# Substitutions in a nanobody against an OmpA-like domain

The target is a bacterial OmpA-like domain-containing protein.

Target sequence: MQSTAALKNIAKFLNANPEKKYLIVGHTDNVGDFDANIKLSTDRANAIVNVLVNKYSVNAAQLKAYGVGSTSPVANNATDDGTAINRRVEIVEQ

Starting nanobody, numbered sequentially rather than by an antibody scheme: QVQLVESGGGLVQAGGSLKVSCAASGRTFSIGTMAWFRQAPGKEREFVSGIWSSGGTFYADSVKGRFTISRDNTKNTVSLQMDSLKPEDTAVYYCAAAERKFVLGGGVGSYDYWGQGTQVTVSS

In silico complex, binder last:
Amino acid sequence: MQSTAALKNIAKFLNANPEKKYLIVGHTDNVGDFDANIKLSTDRANAIVNVLVNKYSVNAAQLKAYGVGSTSPVANNATDDGTAINRRVEIVEQ
Amino acid sequence: QVQLVESGGGLVQAGGSLKVSCAASGRTFSIGTMAWFRQAPGKEREFVSGIWSSGGTFYADSVKGRFTISRDNTKNTVSLQMDSLKPEDTAVYYCAAAERKFVLGGGVGSYDYWGQGTQVTVSS
């Protein structure tokens, strides 16, 4: 529910600022198969793009989706709290 | 490039309210996310609430419905209104900022700039 409100807010922002372009970058923790994590993070990023484009009419040209798997941790993967933090999506201005 | 200064901490009785503020200065145009984290004694710093430059807000489950984050665009100030405070909310509260990205939740490594913190103490 909160992520739905967050996506709606981003969509309003993007539709009001058609010149701005963003990368939707998915991340995982280091648990499990590395290549599977690349796919998982990519699928999450694509799902966000699909919602923004199809539900909120964002122009697809403003967005690119990437998954980077476990390659860019921001917390300690040796802990449950750290792995949970690393499972994230970032929306980065080009 | 960006400096963050927190204020407004203090001592409050359980059930009470308190507002902490974070003033940003420097190259603030590039900030995409501002957030509050907190750290209780003996614990890791944890996410509390965030706000995107686009206006979107988000909260940790433990504070939803009790805390409200807001932004004053004219003064580059982000505030956290904390209502219905509990002893478990006692912590140093830190302001953080991420450059050119919208961070949804996130850990400390997602943020580029940090303030020195302000103490909030909730007595029972």
């Amino acid at each position: 529910m909160q992520s739905t409100a967050a996506l709606k807010n981003i969509a309003k922002f993007l539709n009001a600022n058609p010149e701005k372009k963003y990368l939707i970058v998915g991340h995982t923790d280091n648990v499990g198969d590395f290549d599977a994590n690349i796919k998982l993070s990519t699928d999450r990023a694509n799902a966000i793009v699909n919602v923004l484009v199809n539900k909120y009419s964002v122009n697809a040209a403003q967005l690119k989706a990437y998954g980077v798997g476990s390659t860019s941790p921001v917390a300690n993967n040796a802990t449950d709290d750290g792995t949970a933090i690393n499972r994230r999506v970032e929306i980065v201005e080009q | 490039q960006v400096q963050l200064v927190e204020s407004g901490g203090g001592l409050v009785q359980a059930g009470g309210s308190l507002k902490v503020s974070c003033a940003a200065s420097g190259r603030t145009f590039s900030i995409g996310t501002m957030a509050w984290f907190r750290q209780a004694p003996g614990k890791e710093r944890e996410f509390v609430s965030g706000i995107w430059s686009s206006g979107g807000t988000f909260y940790a489950d433990s504070v939803k419905g009790r805390f409200t984050i807001s932004r004053d665009n004219t003064k580059n100030t982000v505030s956290l209104q904390m209502d219905s405070l509990k002893p478990e909310d006692t912590a140093v509260y830190y302001c953080a900022a991420a450059e050119r990205k919208f961070v949804l939740g996130g850990g400390v490594g997602s943020y580029d700039y940090w303030g020195q913190g302000t103490q909030v103490t909730v007595s029972s």

All structures and effects described here are computed predictions, untested by experiment.

## 1. S54T and F102V

The starting nanobody is the first template, meaning the best design so far. Its S54, in CDR2, hydrogen-bonds to target N9 and touches F13. Its F102, in CDR3, lies against target I10, F13, Y22 and I91 and pairs backbones with I91.

With S54T and F102V in place, the binder is predicted to bind far worse. No reliable pose emerges. Valine probably cannot fill the space of a phenyl ring, although threonine may also contribute.

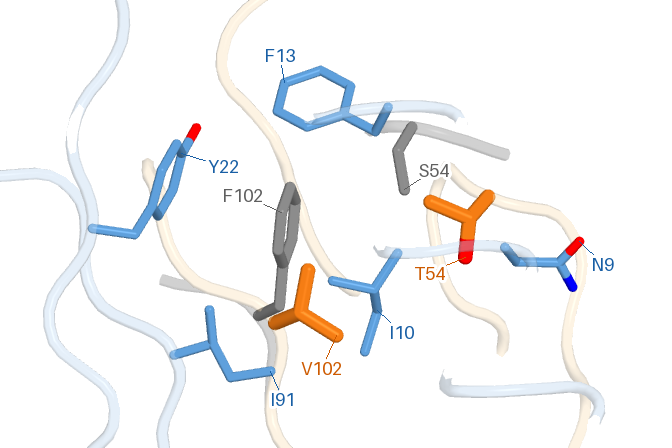
F102V and S54T near target N9, I10, F13, Y22 and I91, with old side chains gray, new ones orange and target residues blue. In every panel, a dashed line is a polar contact in that particular model; the text counts only contacts that most of the models share.

## 2. G56V and Y59G

Both substitutions fall in CDR2, where G56 makes a backbone hydrogen bond to target N9 and Y59 has no lasting target contact.

If they are introduced, the predicted verdict is severe impairment. The binder's placement becomes uncertain. Valine's branching may strain the turn, or losing tyrosine may undermine the loop's support.

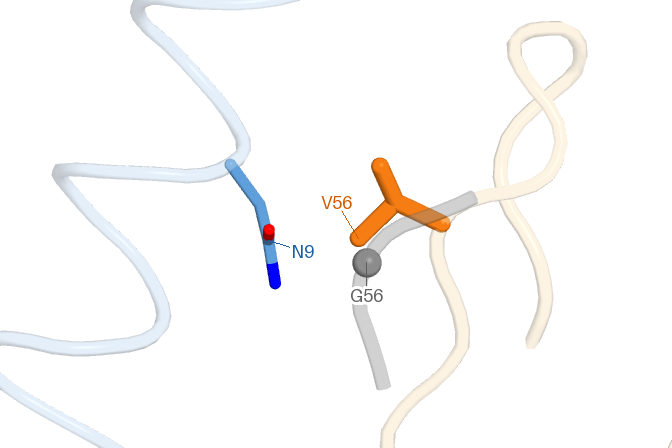
G56V beside target N9.

## 3. S54D and F102M

This design replaces the serine bonded to target N9 and the ring lying among target I10, F13, Y22 and I91.

The expected outcome is a large loss of binding, with no dependable pose. Aspartate brings charge near the nonpolar target F13, and methionine lacks a flat, rigid face. Either could be responsible.

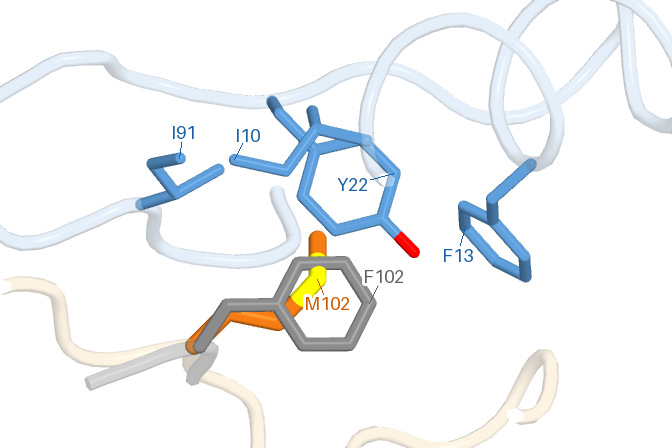
F102M among target I10, F13, Y22 and I91.

## 4. G109I

Binder G109, in CDR3, shares a backbone hydrogen bond with V74 in a target loop.

Owing to G109I, the modelled complex weakens sharply and has no well-defined arrangement. Isoleucine branches right beside the backbone, which may be hard to accommodate in this loop.

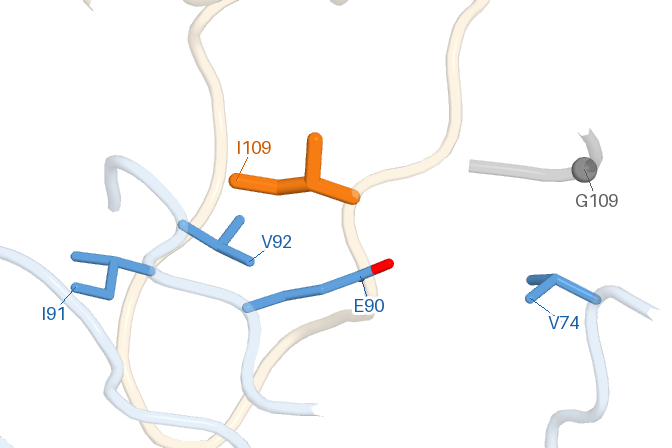
G109I laid onto the template's pose, with target V74, E90, I91 and V92.

## 5. G56Q

Here only G56 changes, the CDR2 residue whose backbone bonds to target N9.

Against the template, the predicted binding outcome is a gain. Q56 gives up that bond but rests against A6 and N9 on the target helix. Binder F58 also reaches target A6, while binder K101 loses its close packing with target E90.

Glutamine, unbranched near the backbone, probably covers helix surface that glycine leaves bare. This design becomes the template.

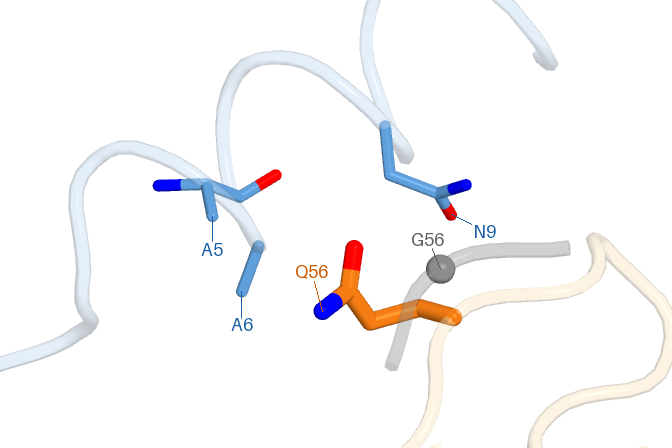
G56Q beside target A5, A6 and N9.

## 6. F102D and S110L

In CDR3, F102 occupies the patch formed by target I10, F13, Y22 and I91, and S110 hydrogen-bonds to target E90.

With both substitutions, the binder is expected to bind much worse, and it finds no convincing pose. Burying aspartate among nonpolar groups is likely costly, and leucine cannot replace serine's hydroxyl bond.

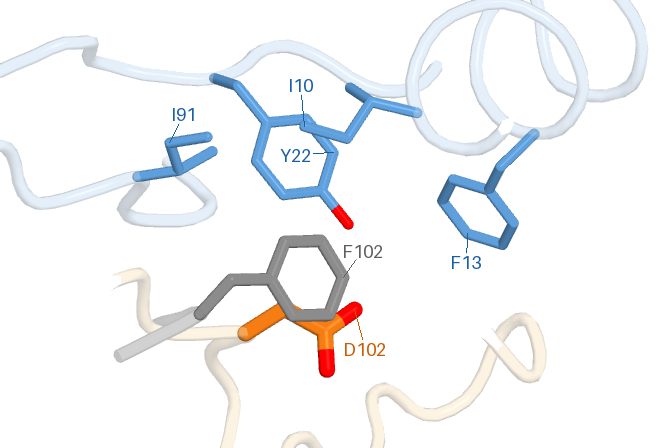
F102D among target I10, F13, Y22 and I91.

## 7. S54F and G109L

Binder S54 bonds to target N9 and touches F13, while binder G109 pairs backbones with target V74.

If both are substituted, the computed verdict is improvement. F54 spreads over target N9, I10 and F13, and L109 meets V74 through packing instead of the backbone bond. Binder Q56 now hydrogen-bonds to N9 rather than lying against it. Binder W52 loses target A6, and binder F102 loses target I10.

Added nonpolar contact plausibly outweighs the lost bonds, though neither substitution can be credited alone. Leucine branches farther from the backbone than isoleucine, which may explain the contrast with design 4, but the surrounding sequence also differs. Both substitutions join the template.

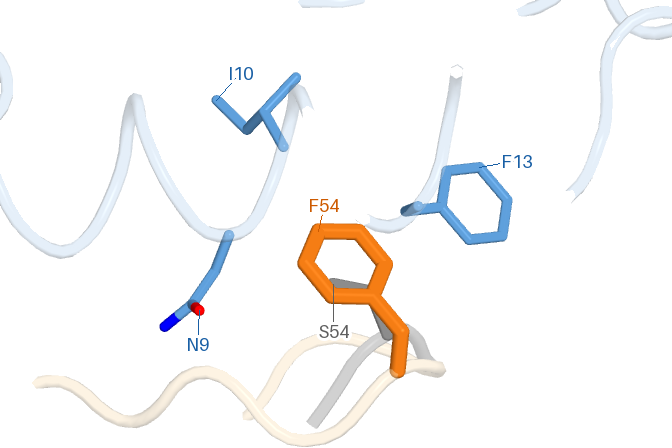
S54F beside target N9, I10 and F13.

## 8. L104S and V108A

In CDR3, L104 has no persistent target contact and V108 only grazes target V74.

The predicted outcome of this pair is a gain in binding. S104 hydrogen-bonds to target Q2, A108 still just brushes V74, and binder K101 loses its salt bridge to target E90.

Turning an idle hydrophobic side chain into a polar partner may help, although alanine's share is unknown. The salt bridge appears dispensable. Both substitutions are carried forward.

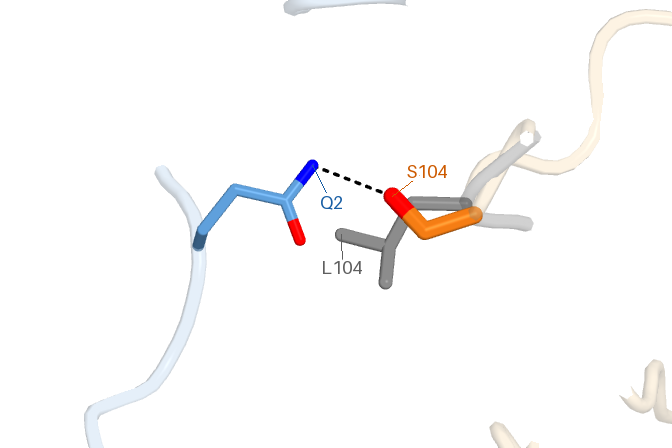
L104S beside target Q2.

## 9. F102L and G107L

Binder F102 now contacts target F13, Y22 and I91, keeping its backbone bond to I91. Binder G107 lightly touches target V74 and I85.

With these two leucines, the modelled complex weakens greatly and has no trustworthy pose. L102 may fit the aromatic patch poorly despite being hydrophobic, or L107 may crowd the loop.

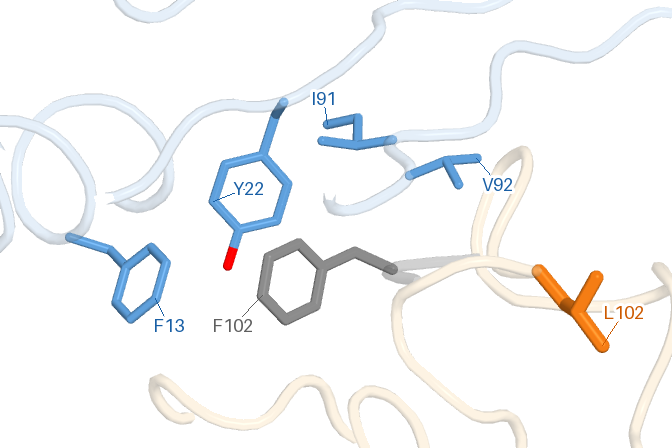
F102L laid onto the template's pose, with target F13, Y22, I91 and V92.

## 10. L109P and S110G

These CDR3 neighbours contact different target residues: L109 rests on V74 and S110 bonds to E90.

Relative to the template, the predicted result is a heavy loss. The binder adopts a different pose, with P109 against target F13, Y22 and I91 and G110 grazing target E93.

Proline restricts the backbone while glycine loosens it, so the pair probably reshapes the loop. P109's new contacts are no simple addition, since they lie on the patch F102 holds in the template.

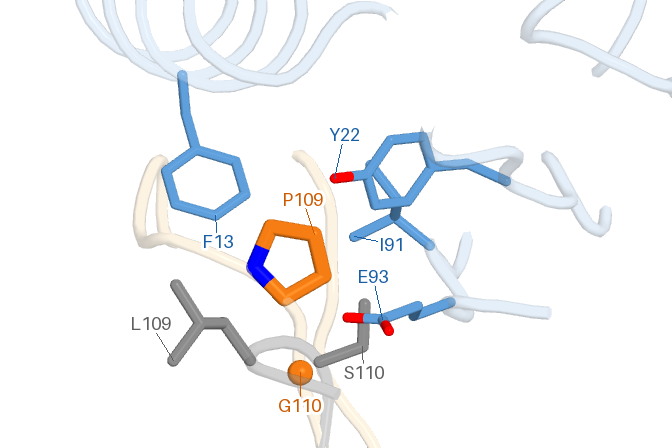
L109P and S110G with the old binder laid onto the new pose, near target F13, Y22, I91 and E93.

## 11. K101P and L109H

Binder K101 lies along target V92, and binder L109 against target V74.

With proline and histidine there, binding is predicted to be far poorer, and no pose is well supported. Proline may distort the stretch where binder R100 and F102 pair with the target backbone. Histidine is also a more polar partner for V74.

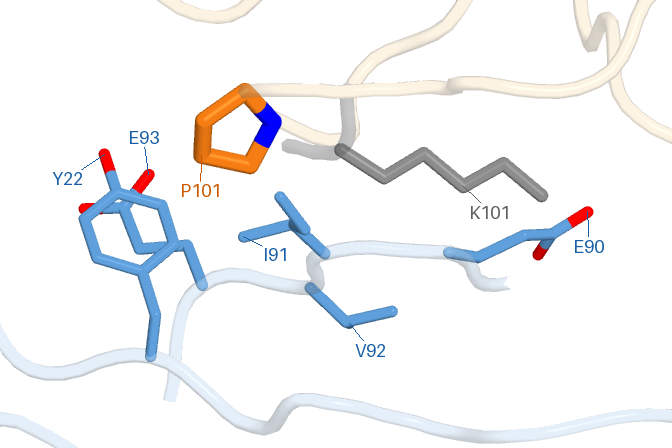
K101P laid onto the template's pose, with target Y22, E90, I91, V92 and E93.

## 12. F102Y and S110G

This design adds a hydroxyl to the ring contacting target F13, Y22 and I91, and removes the one bonded to target E90.

If both changes are made, the expected verdict is major impairment. Y102 keeps Y22, I91 and the backbone bond, but loses F13. G110 merely skims target V74, while binder L109 gains a backbone bond to it.

The lost F13 contact and the lost E90 bond are both plausible causes, so tyrosine alone cannot be blamed.

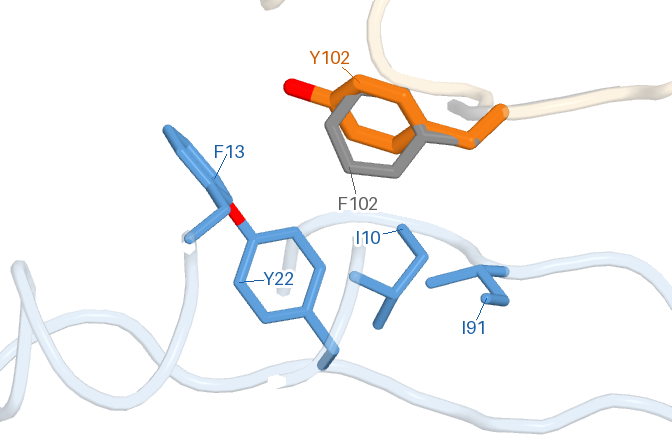
F102Y among target I10, F13, Y22 and I91.

## 13. F58R and S110L

Binder F58, in CDR2, covers target A6, and binder S110 bonds to target E90.

The computed outcome is a steep loss of binding, with the pose unresolved. Charged arginine seems a poor partner for alanine's methyl group, and leucine again removes the hydroxyl facing E90.

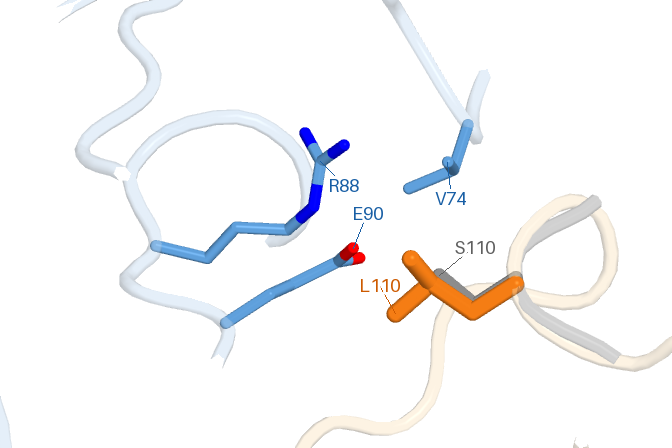
S110L laid onto the template's pose, with target V74, R88 and E90.

## 14. I31T and F54D

Binder I31, in CDR1, makes no sustained target contact, whereas F54 covers target N9, I10 and F13.

Owing to this pair, the complex is predicted to weaken drastically, and no clear pose remains. Aspartate on a largely nonpolar surface is the likelier cause, though an indirect effect of T31 is possible.

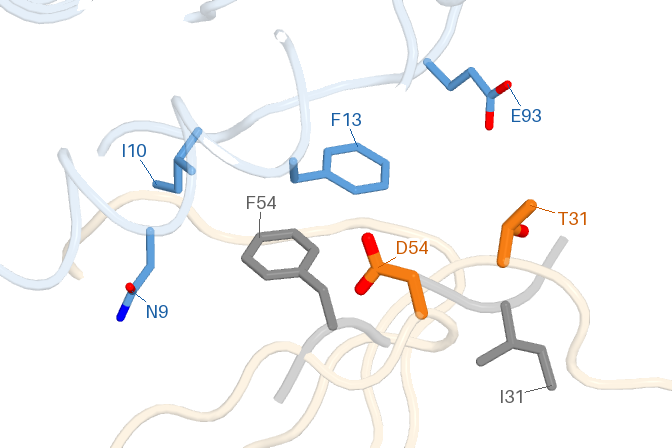
F54D and I31T with target N9, I10, F13 and E93.

## 15. W52Y and F54D

Both CDR2 rings touch target I10, and F54 also reaches target N9 and F13.

Compared with the template, the expected result is a large loss, without a credible pose. Shrinking one ring and replacing the other with a charge probably strips nonpolar cover from the helix. W52Y cannot be judged separately.

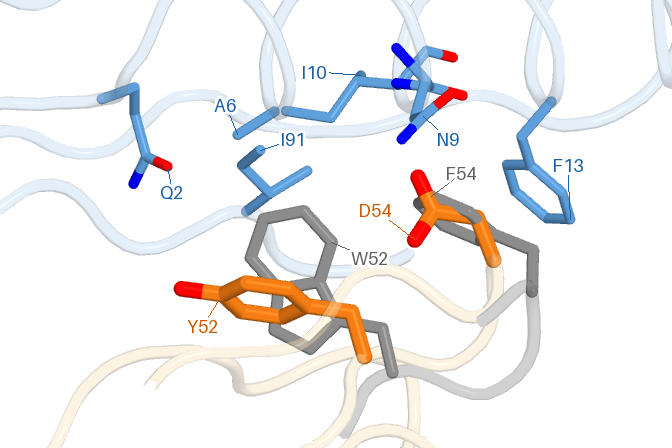
W52Y and F54D laid onto the template's pose, with target Q2, A6, N9, I10, F13 and I91.

## 16. F54L

Only the ring over target N9, I10 and F13 changes here.

With F54L in place, the binder is predicted to bind far worse. L54 keeps I10 and F13 but misses N9. Binder W52 regains target A6, while binder F102 loses target F13.

Hydrophobicity alone thus seems insufficient. In this template, the broad ring may both cover the helix and help seat F102.

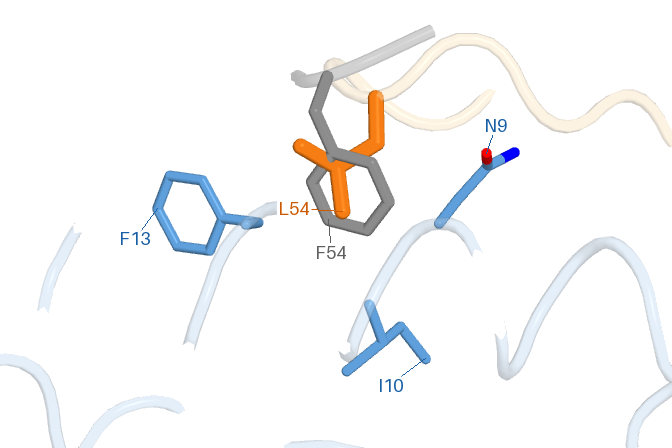
F54L beside target N9, I10 and F13.

## What the predictions favor for this target

The best design overall is design 8, carrying S54F, G56Q, L104S, V108A and G109L. It is predicted to bind far better than the starting nanobody, with a confidently modelled interface.

Final sequence: QVQLVESGGGLVQAGGSLKVSCAASGRTFSIGTMAWFRQAPGKEREFVSGIWSFGQTFYADSVKGRFTISRDNTKNTVSLQMDSLKPEDTAVYYCAAAERKFVSGGGALSYDYWGQGTQVTVSS

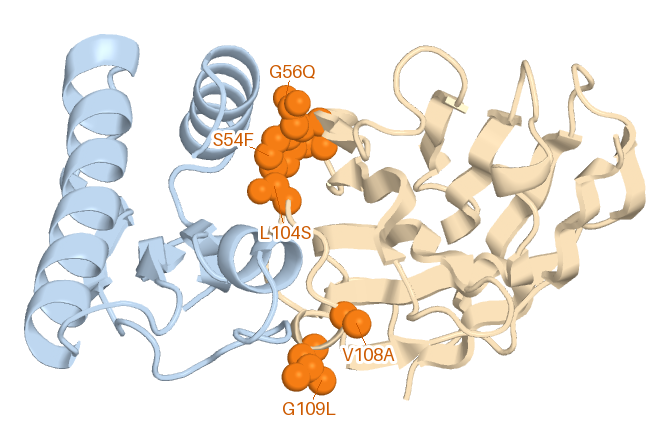
The final complex, with the target pale blue, the binder pale orange and side chains that differ from the start as orange spheres.

On the target helix, the predictions favor aromatic cover from CDR2: W52 on I10, F54 across N9, I10 and F13, and F58 on A6. Binder Q56 adds a long, neutral polar side chain that touches A6 and bonds to N9.

Along the target strand, they favor backbone pairing from binder R100 to E93 and binder F102 to I91, with the F102 ring against target F13, Y22 and I91. Binder R100 also bonds to the target's Q94 backbone, K101 lies on target V92, and V103 on target E90. Around this core, they favor serines at binder 104 and 110, facing target Q2 and E90, and leucine at binder 109 against target V74.

The clearest substitutions to avoid, each predicted to be harmful alone, are F54L and G109I. The predictions also disfavor charge on the nonpolar patches, proline at binder 101 or 109, and replacing binder F102 or S110, although that evidence comes only from paired substitutions.